Mutations in a minibinder designed against TolA

The target was the cell envelope biogenesis protein TolA from Bordetella genomosp. 11, possibly a single domain of it. The site combined a helical surface rich in arginine, lysine and alanine with a loop from nearer the N-terminus. All structures and effects on binding described here were computed predictions, plausible estimates that were never measured.

Target sequence: MSIIKLSLSAIALSIPAVTFTAHAQTQAPMTNKEIDAQYRADQKKCDGMKGNEKDVCQKEAKATRDSAKADAKQAKEQAEARHDATKEKRESAYDVAKAKCDTLSGNAKDACMADAKTRYGK

Starting binder, 68 residues: SDKKKEKLKKEFQEELQFFTDYFNEQIEYVRQNSKNRKVAKRLVKQLREQKKQQLAQTKLDASIFLSD

Predicted complex (target, then binder):
């Protein structure tokens, strides 16, 4: 039983660790509140300038804000995509686990199904 | 909105549990089935690092996804 259960569990969870490997995102992006606060601070640094120097200062502040907002949007979209992909992979793995249980009968099938539901939050 | 946020929080908690169980099972499999102790230790270390990185990614994603 435990050897068979371990083998089935290993096969059922044989989706490589690489498939779920985290990529590149090691820090939370700035929040909109933080971005706007930084933008206000950057704009304030321009207040003592005039002419083209002030224009360059203000455009740099705007570019920094726009870049930070684009990064925050990208991070949110990537987080959503990773979550959706993981959810879909978990559902497919559950379907495989159920199919493996169907090769069993009686109490063995019932125990297999109960374990699969617990493992995949069903 | 509160219902949506609570549902997402529960889904990320389920994702954390899923990865915890997944990596723990992979680590146990390596310990039980490796022929070379030195290779087993290296693989277990790599799996622990991958587990740490995945759980951190899931926690970060949850914080990003649940923020307004």
């Amino acid at each position: 039983m435990s050897i068979i259960k371990l083998s089935l569990s290993a096969i059922a969870l044989s989706i490589p660790a690489v498939t779920f490997t985290a990529h590149a995102q090691t820090q939370a992006p700035m929040t909109n509140k933080e971005i706007d606060a930084q933008y206000r601070a950057d704009q304030k640094k321009c207040d003592g300038m005039k002419g083209n120097e002030k224009d360059v200062c203000q455009k740099e502040a705007k570019a920094t804000r726009d870049s930070a907002k684009a990064d925050a949007k990208q991070a949110k979209e990537q987080a959503e995509a990773r979550h959706d992909a993981t959810k879909e992979k978990r559902e497919s793995a559950y379907d495989v686990a159920k199919a493996k249980c169907d090769t069993l009968s009686g109490n063995a099938k019932d125990a297999c199904m109960a374990d699969a539901k617990t493992r995949y939050g069903k | 909105s509160d219902k949506k946020k609570e549902k997402l929080k529960k889904e990320f908690q389920e994702e954390l549990q899923f990865f915890t169980d997944y990596f723990n099972e992979q680590i146990e499999y390596v310990r039980q089935n490796s022929k070379n102790r030195k290779v087993a230790k290296r693989l277990v270390k790599q799996l622990r690092e991958q587990k740490k990185q995945q759980l951190a990614q899931t926690k970060l994603d949850a914080s990003i996804f649940l923020s307004d």

The binder began with two helices against the target. On helix 1, E11, F12 and E15 gathered around target H83, F18 and F19 covered target T86, R90 and Y120, and E11, E14 and E25 paired with target K87, R90 and R119 respectively. On helix 2, D61 formed a salt bridge with target R82, L60 lay along the target loop, and I64 and F65 rested mainly on the target helix between A75 and E80. Each round mutated the best binder so far, called the reference, and was compared with it.

Round 1 made E14->L on helix 1, and predicted binding was judged better. The glutamate's salt bridge with target R90 gave way to leucine packing against R90 and G121. The pose shifted, bringing binder F18 onto target T86 and K89 and binder D21 into a salt bridge with target R119, while binder Y22 left target I15. Arginine has a hydrocarbon stem beneath its charged tip, and covering it may have suited this spot better than pairing charges. This variant became the reference.

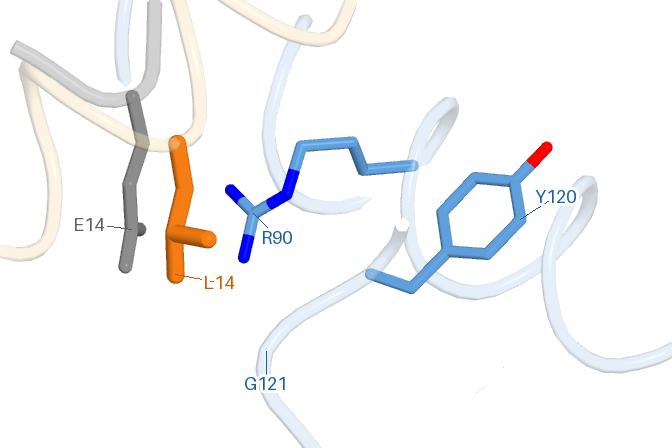
Binder E14->L beside target R90, Y120 and G121, with the old side chain gray, the new one orange and target residues blue. Dashes in these pictures mark polar contacts in a single prediction; only those that persist from model to model count as bonds in the text.

Round 2 combined E6->K with L14->E, which seemed to diminish predicted affinity. Binder position 6 had no lasting contact in either form. E14 recovered its salt bridge with target R90, but the pose moved, separating binder F18 from target K89 and breaking the pair between binder D21 and target R119. Undoing the previous mutation was the likely cause, and L14 stayed.

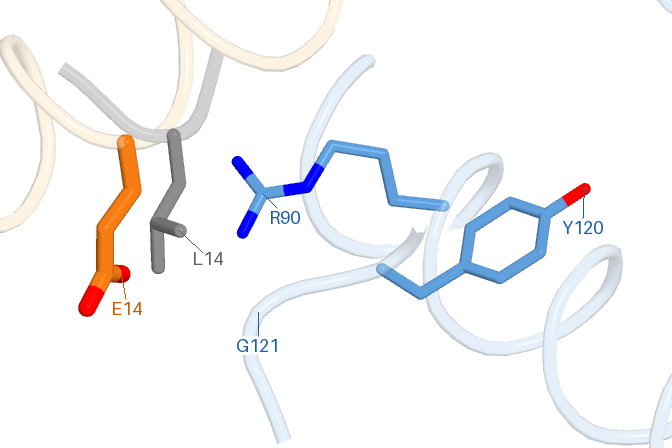
Binder L14->E with target R90, Y120 and G121.

Round 3 introduced F18->Y, F19->Y, D21->R and Q50->E, under which interaction with the target was predicted to be about the same. On helix 1, Y18 exchanged target K89 for Y120, Y19 added a hydrogen bond to target T86, and R21 put a positive charge beside target R119 in place of a salt bridge. On helix 2, position 50 lost its hydrogen bond to the backbone of target P16. Gains and losses may have cancelled, and none of the four was kept.

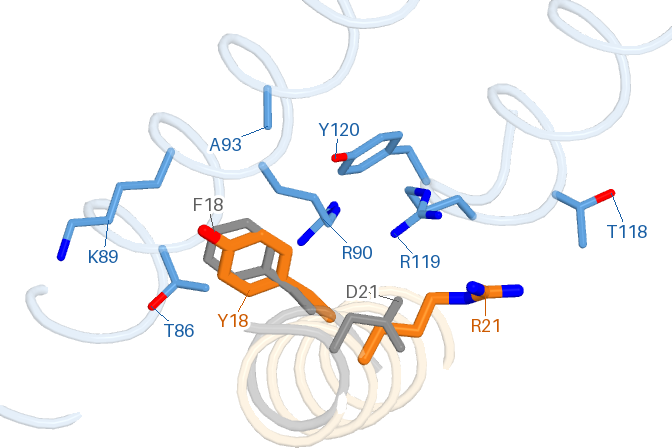
Binder F18->Y and D21->R among target T86, K89, R90, R119 and Y120.

Round 4 tried Q54->V on helix 2, and the model suggested no real effect on recognition. Both side chains lay against F20 in the target loop. A shift also brought binder F19, Y22 and F23 onto that ring, but the added contacts yielded no evident benefit. The reference stood.

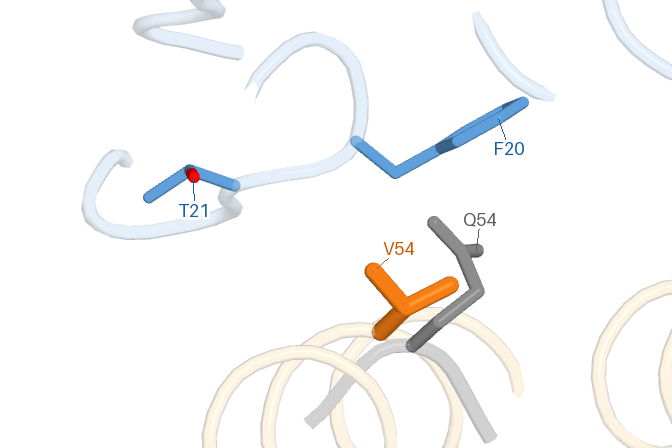
Binder Q54->V near target F20 and T21.

Round 5 made D61->E on helix 2, and modelled target engagement was reduced. Glutamate kept the salt bridge with target R82 and the contact with A79, but it also leaned on R82, which binder Q57 ceased to touch. Since the charge was unchanged, the extra methylene may have fitted this space less well. D61 was retained.

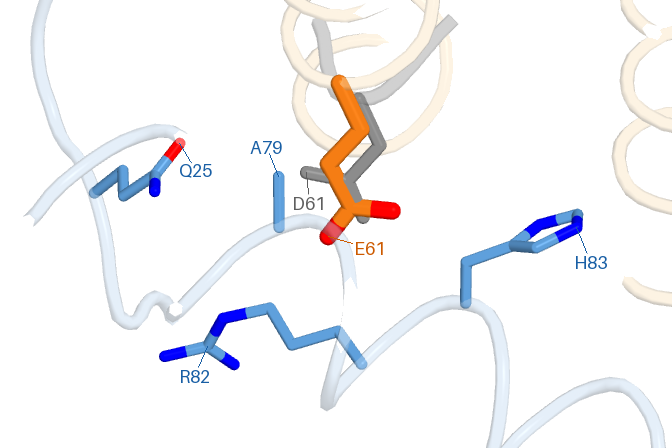
Binder D61->E with target Q25, A79, R82 and H83.

Round 6 paired E25->L with D61->M, and predicted binding was severely impaired. The two acids had formed salt bridges with target R119 and R82 respectively, which neither hydrophobic replacement could make. The variant could not be placed reliably on the target, so its new contacts and each mutation's share of the loss were unknown. It was discarded.

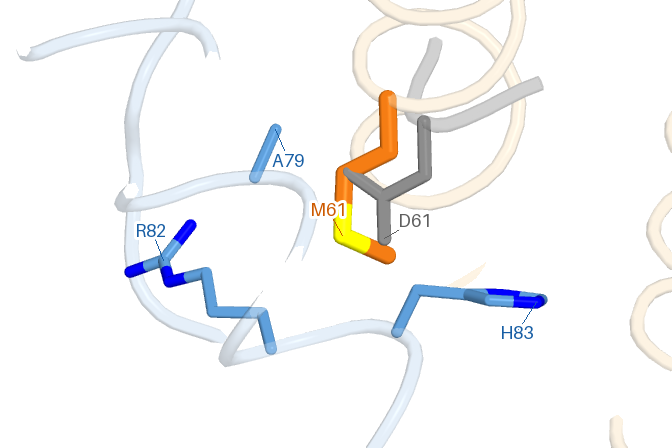
Binder D61->M with target A79, R82 and H83.

Round 7 tested Q53->E on helix 2, and computed binding was judged equivalent. Glutamine had rested on target T21, whereas glutamate found no regular partner. That loop contact therefore appeared dispensable, and the reference was unchanged.

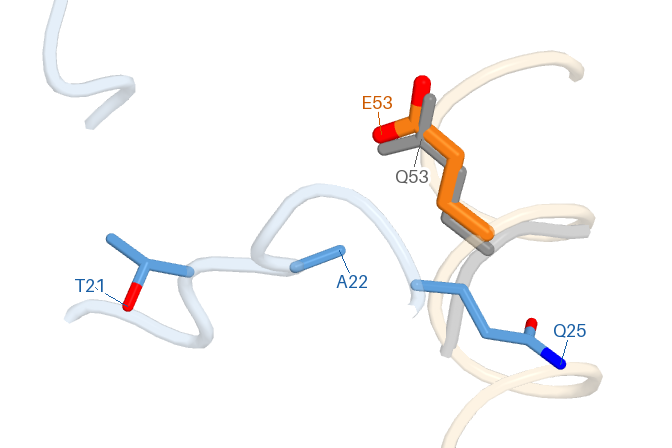
Binder Q53->E near target T21, A22 and Q25.

Round 8 made E25->Y on helix 1, which seemed to leave predicted affinity intact. The salt bridge with target R119 disappeared, and in a shifted pose the tyrosine lay against target S9 and A12. Either the new packing compensated or the bridge had contributed little. The mutation was not carried forward.

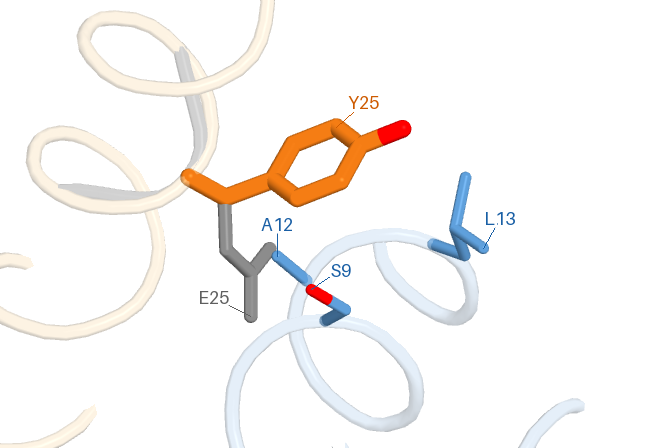
Binder E25->Y near target S9, A12 and L13, with the old binder laid onto the new pose.

Round 9 combined E11->K, Q17->R, E25->D and D61->E, under which interaction was predicted to be strongly disfavoured. In the reference, binder E11 hydrogen-bonded to target H83, binder Q17 grazed target R119, and the acids at 25 and 61 paired with target R119 and R82. No dependable arrangement emerged for the variant. Adding positive charge near a basic surface may have compounded the cost already seen for E61, and the set was dropped.

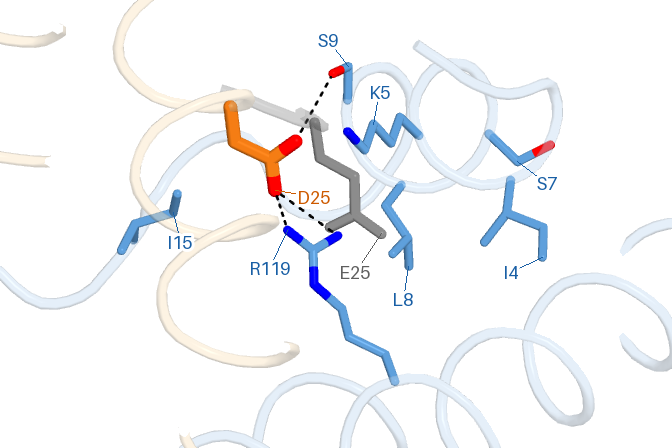
Binder E25->D with target residues including L8, S9, I15 and R119.

Round 10 introduced Y29->K, Q54->L, Q57->L and F65->N, and the model suggested that they hindered recognition. Binder position 29 lost its packing on target L8, and position 54 left target F20. Binder F65 had covered target A79, E80 and H83, while asparagine only brushed the first two. Binder L57 kept target R82 and added A24, but the packing lost at the other three positions plausibly outweighed this. The reference stood.

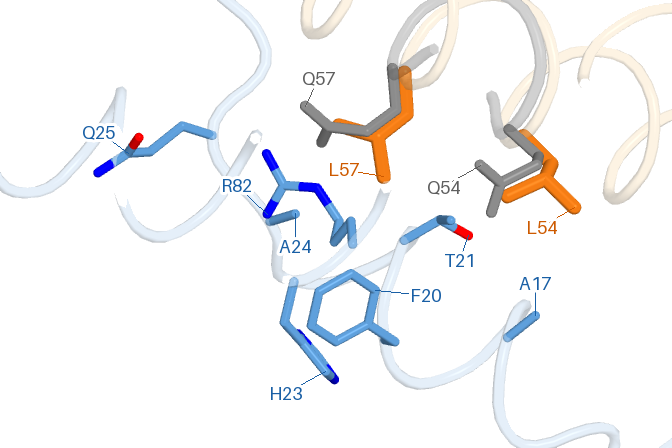
Binder Q57->L and Q54->L among target F20, T21, A24 and R82.

Round 11 made L47->M and Q57->L on helix 2, and modelled engagement was comparable to the reference. Position 47 had no persistent target contact before or after. Leucine at 57 rested on target R82 as glutamine had, suggesting that this contact did not require an amide. Neither mutation was kept.

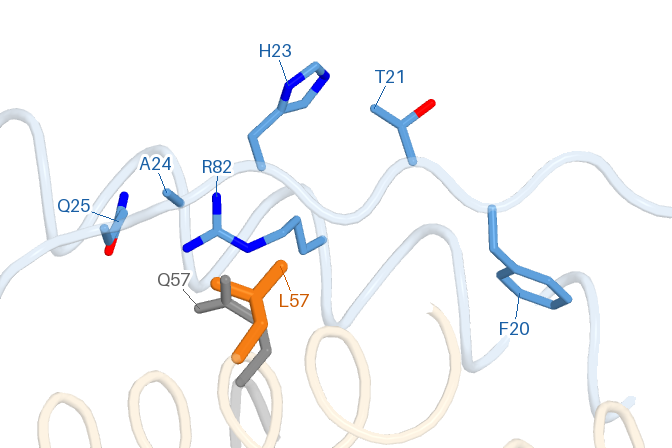
Binder Q57->L near target A24, Q25 and R82.

Round 12 tried Q50->R, and predicted binding was essentially unchanged. The pose shifted, and the hydrogen bond to the backbone of target P16 was lost without replacement. As in round 3, the binder appeared able to do without it. The reference remained in place.

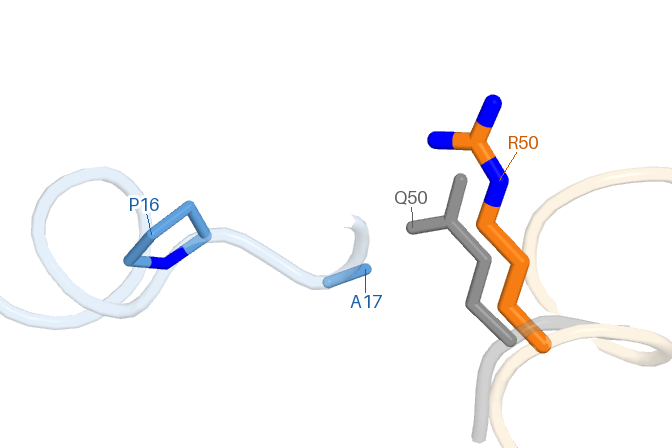
Binder Q50->R near target P16 and A17.

Round 13 combined E15->D, F19->Y, Q26->M and Q54->V, and computed binding was judged better. The shorter acid at 15 kept its hydrogen bond to target H83 and its packing on T86, and added a salt bridge with R90. Binder Y19 held the ring contact with target T86 and gained a hydrogen bond to it. Binder M26 and V54 lay on target I11 and F20, as the glutamines had.

The pose also shifted, so that binder E11 gave up its hydrogen bond to target H83 for packing there and a salt bridge with R90. The richer polar network around target T86 and R90 was a plausible source of the gain. No single mutation could be credited, and Y19 and V54 had each appeared earlier in a neutral variant. All four entered the new reference.

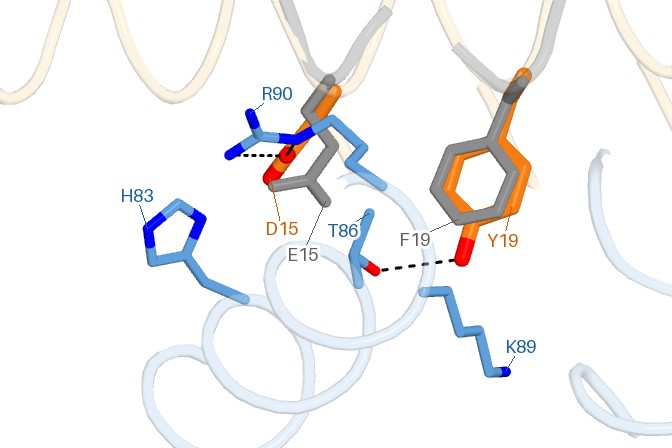
Binder E15->D and F19->Y with target H83, T86, K89 and R90.

Round 14 introduced L14->P, N33->F, Q50->K and L60->P, which seemed to diminish predicted affinity greatly. Binder L14 had covered target R90 and binder L60 had lain along target T26, Q27 and A28, while positions 33 and 50 had made little or no contact. The variant's placement was too uncertain to interpret. Proline lacks the backbone amide hydrogen that helices rely on, so one in each helix probably disturbed the fold as well as the packing. The set was discarded.

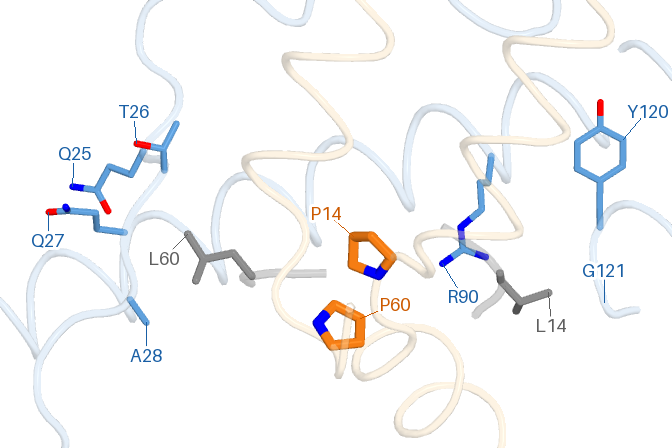
Binder L14->P and L60->P near target T26, Q27, A28 and R90, with the variant laid onto the earlier design's pose.

Round 15 paired E25->D with F65->V, under which interaction was predicted to be favoured. Aspartate preserved the salt bridge with target R119. Phenylalanine had spread over target K76, A79 and E80, whereas valine touched only A79, and neighbouring binder I64 gained contact with that alanine too. A smaller hydrophobic group may have let the end of helix 2 settle better, although the two mutations were not separated. Both were carried forward.

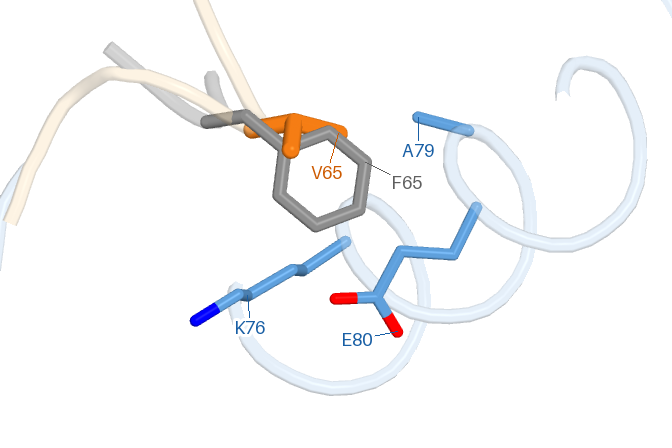
Binder F65->V with target K76, A79 and E80.

Round 16 made D21->Q on helix 1, and the model suggested that recognition was little affected. Glutamine still lay against target R119 and replaced the salt bridge with a hydrogen bond. A neutral polar partner apparently sufficed there, but the reference kept D21.

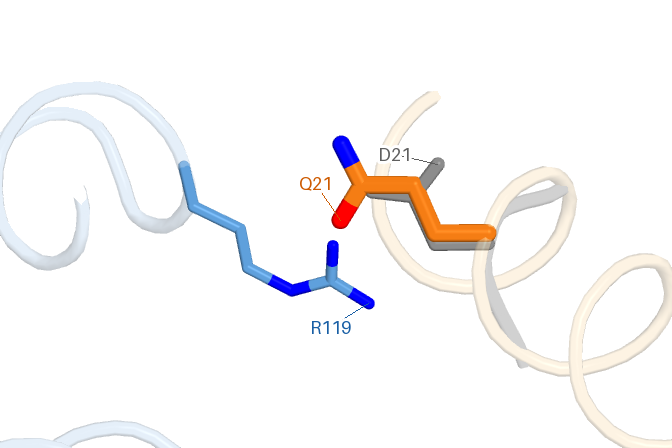
Binder D21->Q beside target R119, with the old binder laid onto the new pose.

Round 17 made the reversions D25->E and M26->Q, and modelled engagement was comparable to the reference. Either acid paired with target R119, and binder position 26 exchanged a glancing contact with target L8 for a hydrogen bond to S9. This hinted that neither D25 nor M26 had been central to the earlier gains. The reference stood.

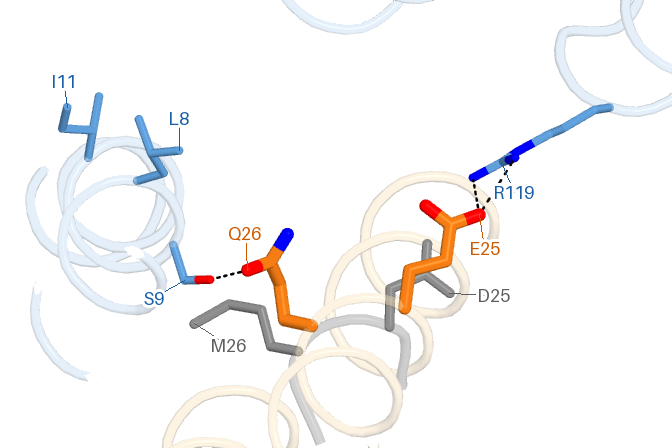
Binder M26->Q and D25->E with target L8, S9, I11 and R119.

Round 18 combined F18->Y with D25->R, and predicted binding was about unchanged. Tyrosine stayed on target K89 and R90 but left Y120, while binder L14 reached target G121 in a shifted pose. Arginine at 25 replaced attraction to target R119 with a nearby like charge. The contacts did not clearly explain why this was tolerated, and neither mutation was adopted.

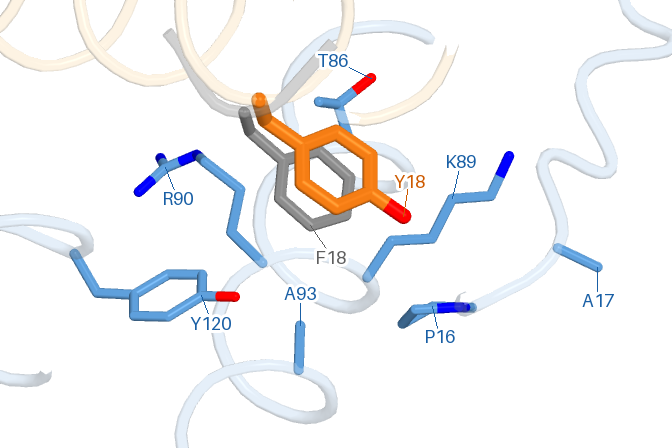
Binder F18->Y among target T86, K89, R90, A93 and Y120.

Round 19 tested D25->G, and computed binding was judged equivalent. Glycine gave up the salt bridge with target R119 and only skimmed target I15. Since removing the whole side chain made so little difference, that bridge was probably of minor value. The reference kept D25.

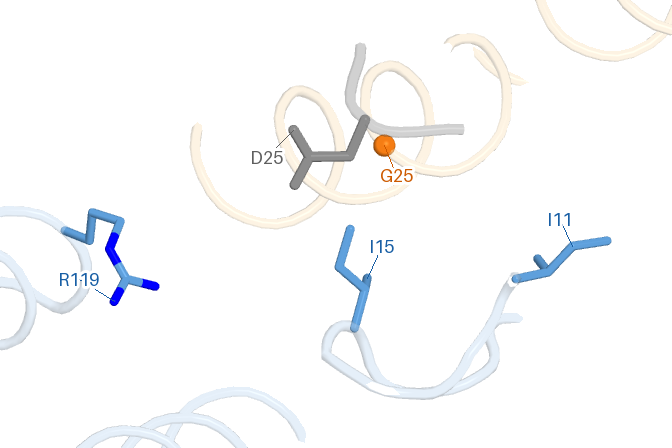
Binder D25->G with target I11, I15 and R119.

The best design overall came from round 15 and was predicted to bind far better than the start, with a confidently modelled interface. It carried E14->L, E15->D, F19->Y, E25->D, Q26->M, Q54->V and F65->V.

Final binder: SDKKKEKLKKEFQLDLQFYTDYFNDMIEYVRQNSKNRKVAKRLVKQLREQKKQVLAQTKLDASIVLSD

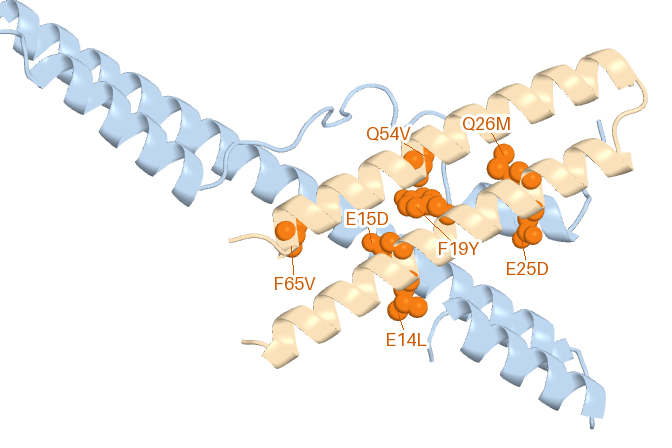
The whole final complex, with the target pale blue, the binder pale orange and side chains that differ from the start as orange spheres.

Taken together, the predictions favoured a binder whose helix 1 met target H83, T86 and R90 with both packing and polar contacts. That meant leucine over glutamate at binder position 14, with aromatic rings at 12 and 18. The best design also had acids at 11 and 15 and a hydrogen-bonding tyrosine at 19, although D15 and Y19 were supported only as part of a group. On helix 2, the predictions favoured a short aspartate at 61 facing target R82, flanked by hydrophobic L60 and I64 and probably a compact hydrophobic residue at 65 against target A79.

Binder positions 21, 25, 50 and 53 tolerated changes of charge, so not every modelled salt bridge or hydrogen bond needed preserving. The clearest change to avoid was lengthening D61. On the less direct evidence of combined mutations, the predictions also weighed against removing its charge, placing proline in either helix, adding positive charges at 11 and 17, and giving up several packing contacts at once.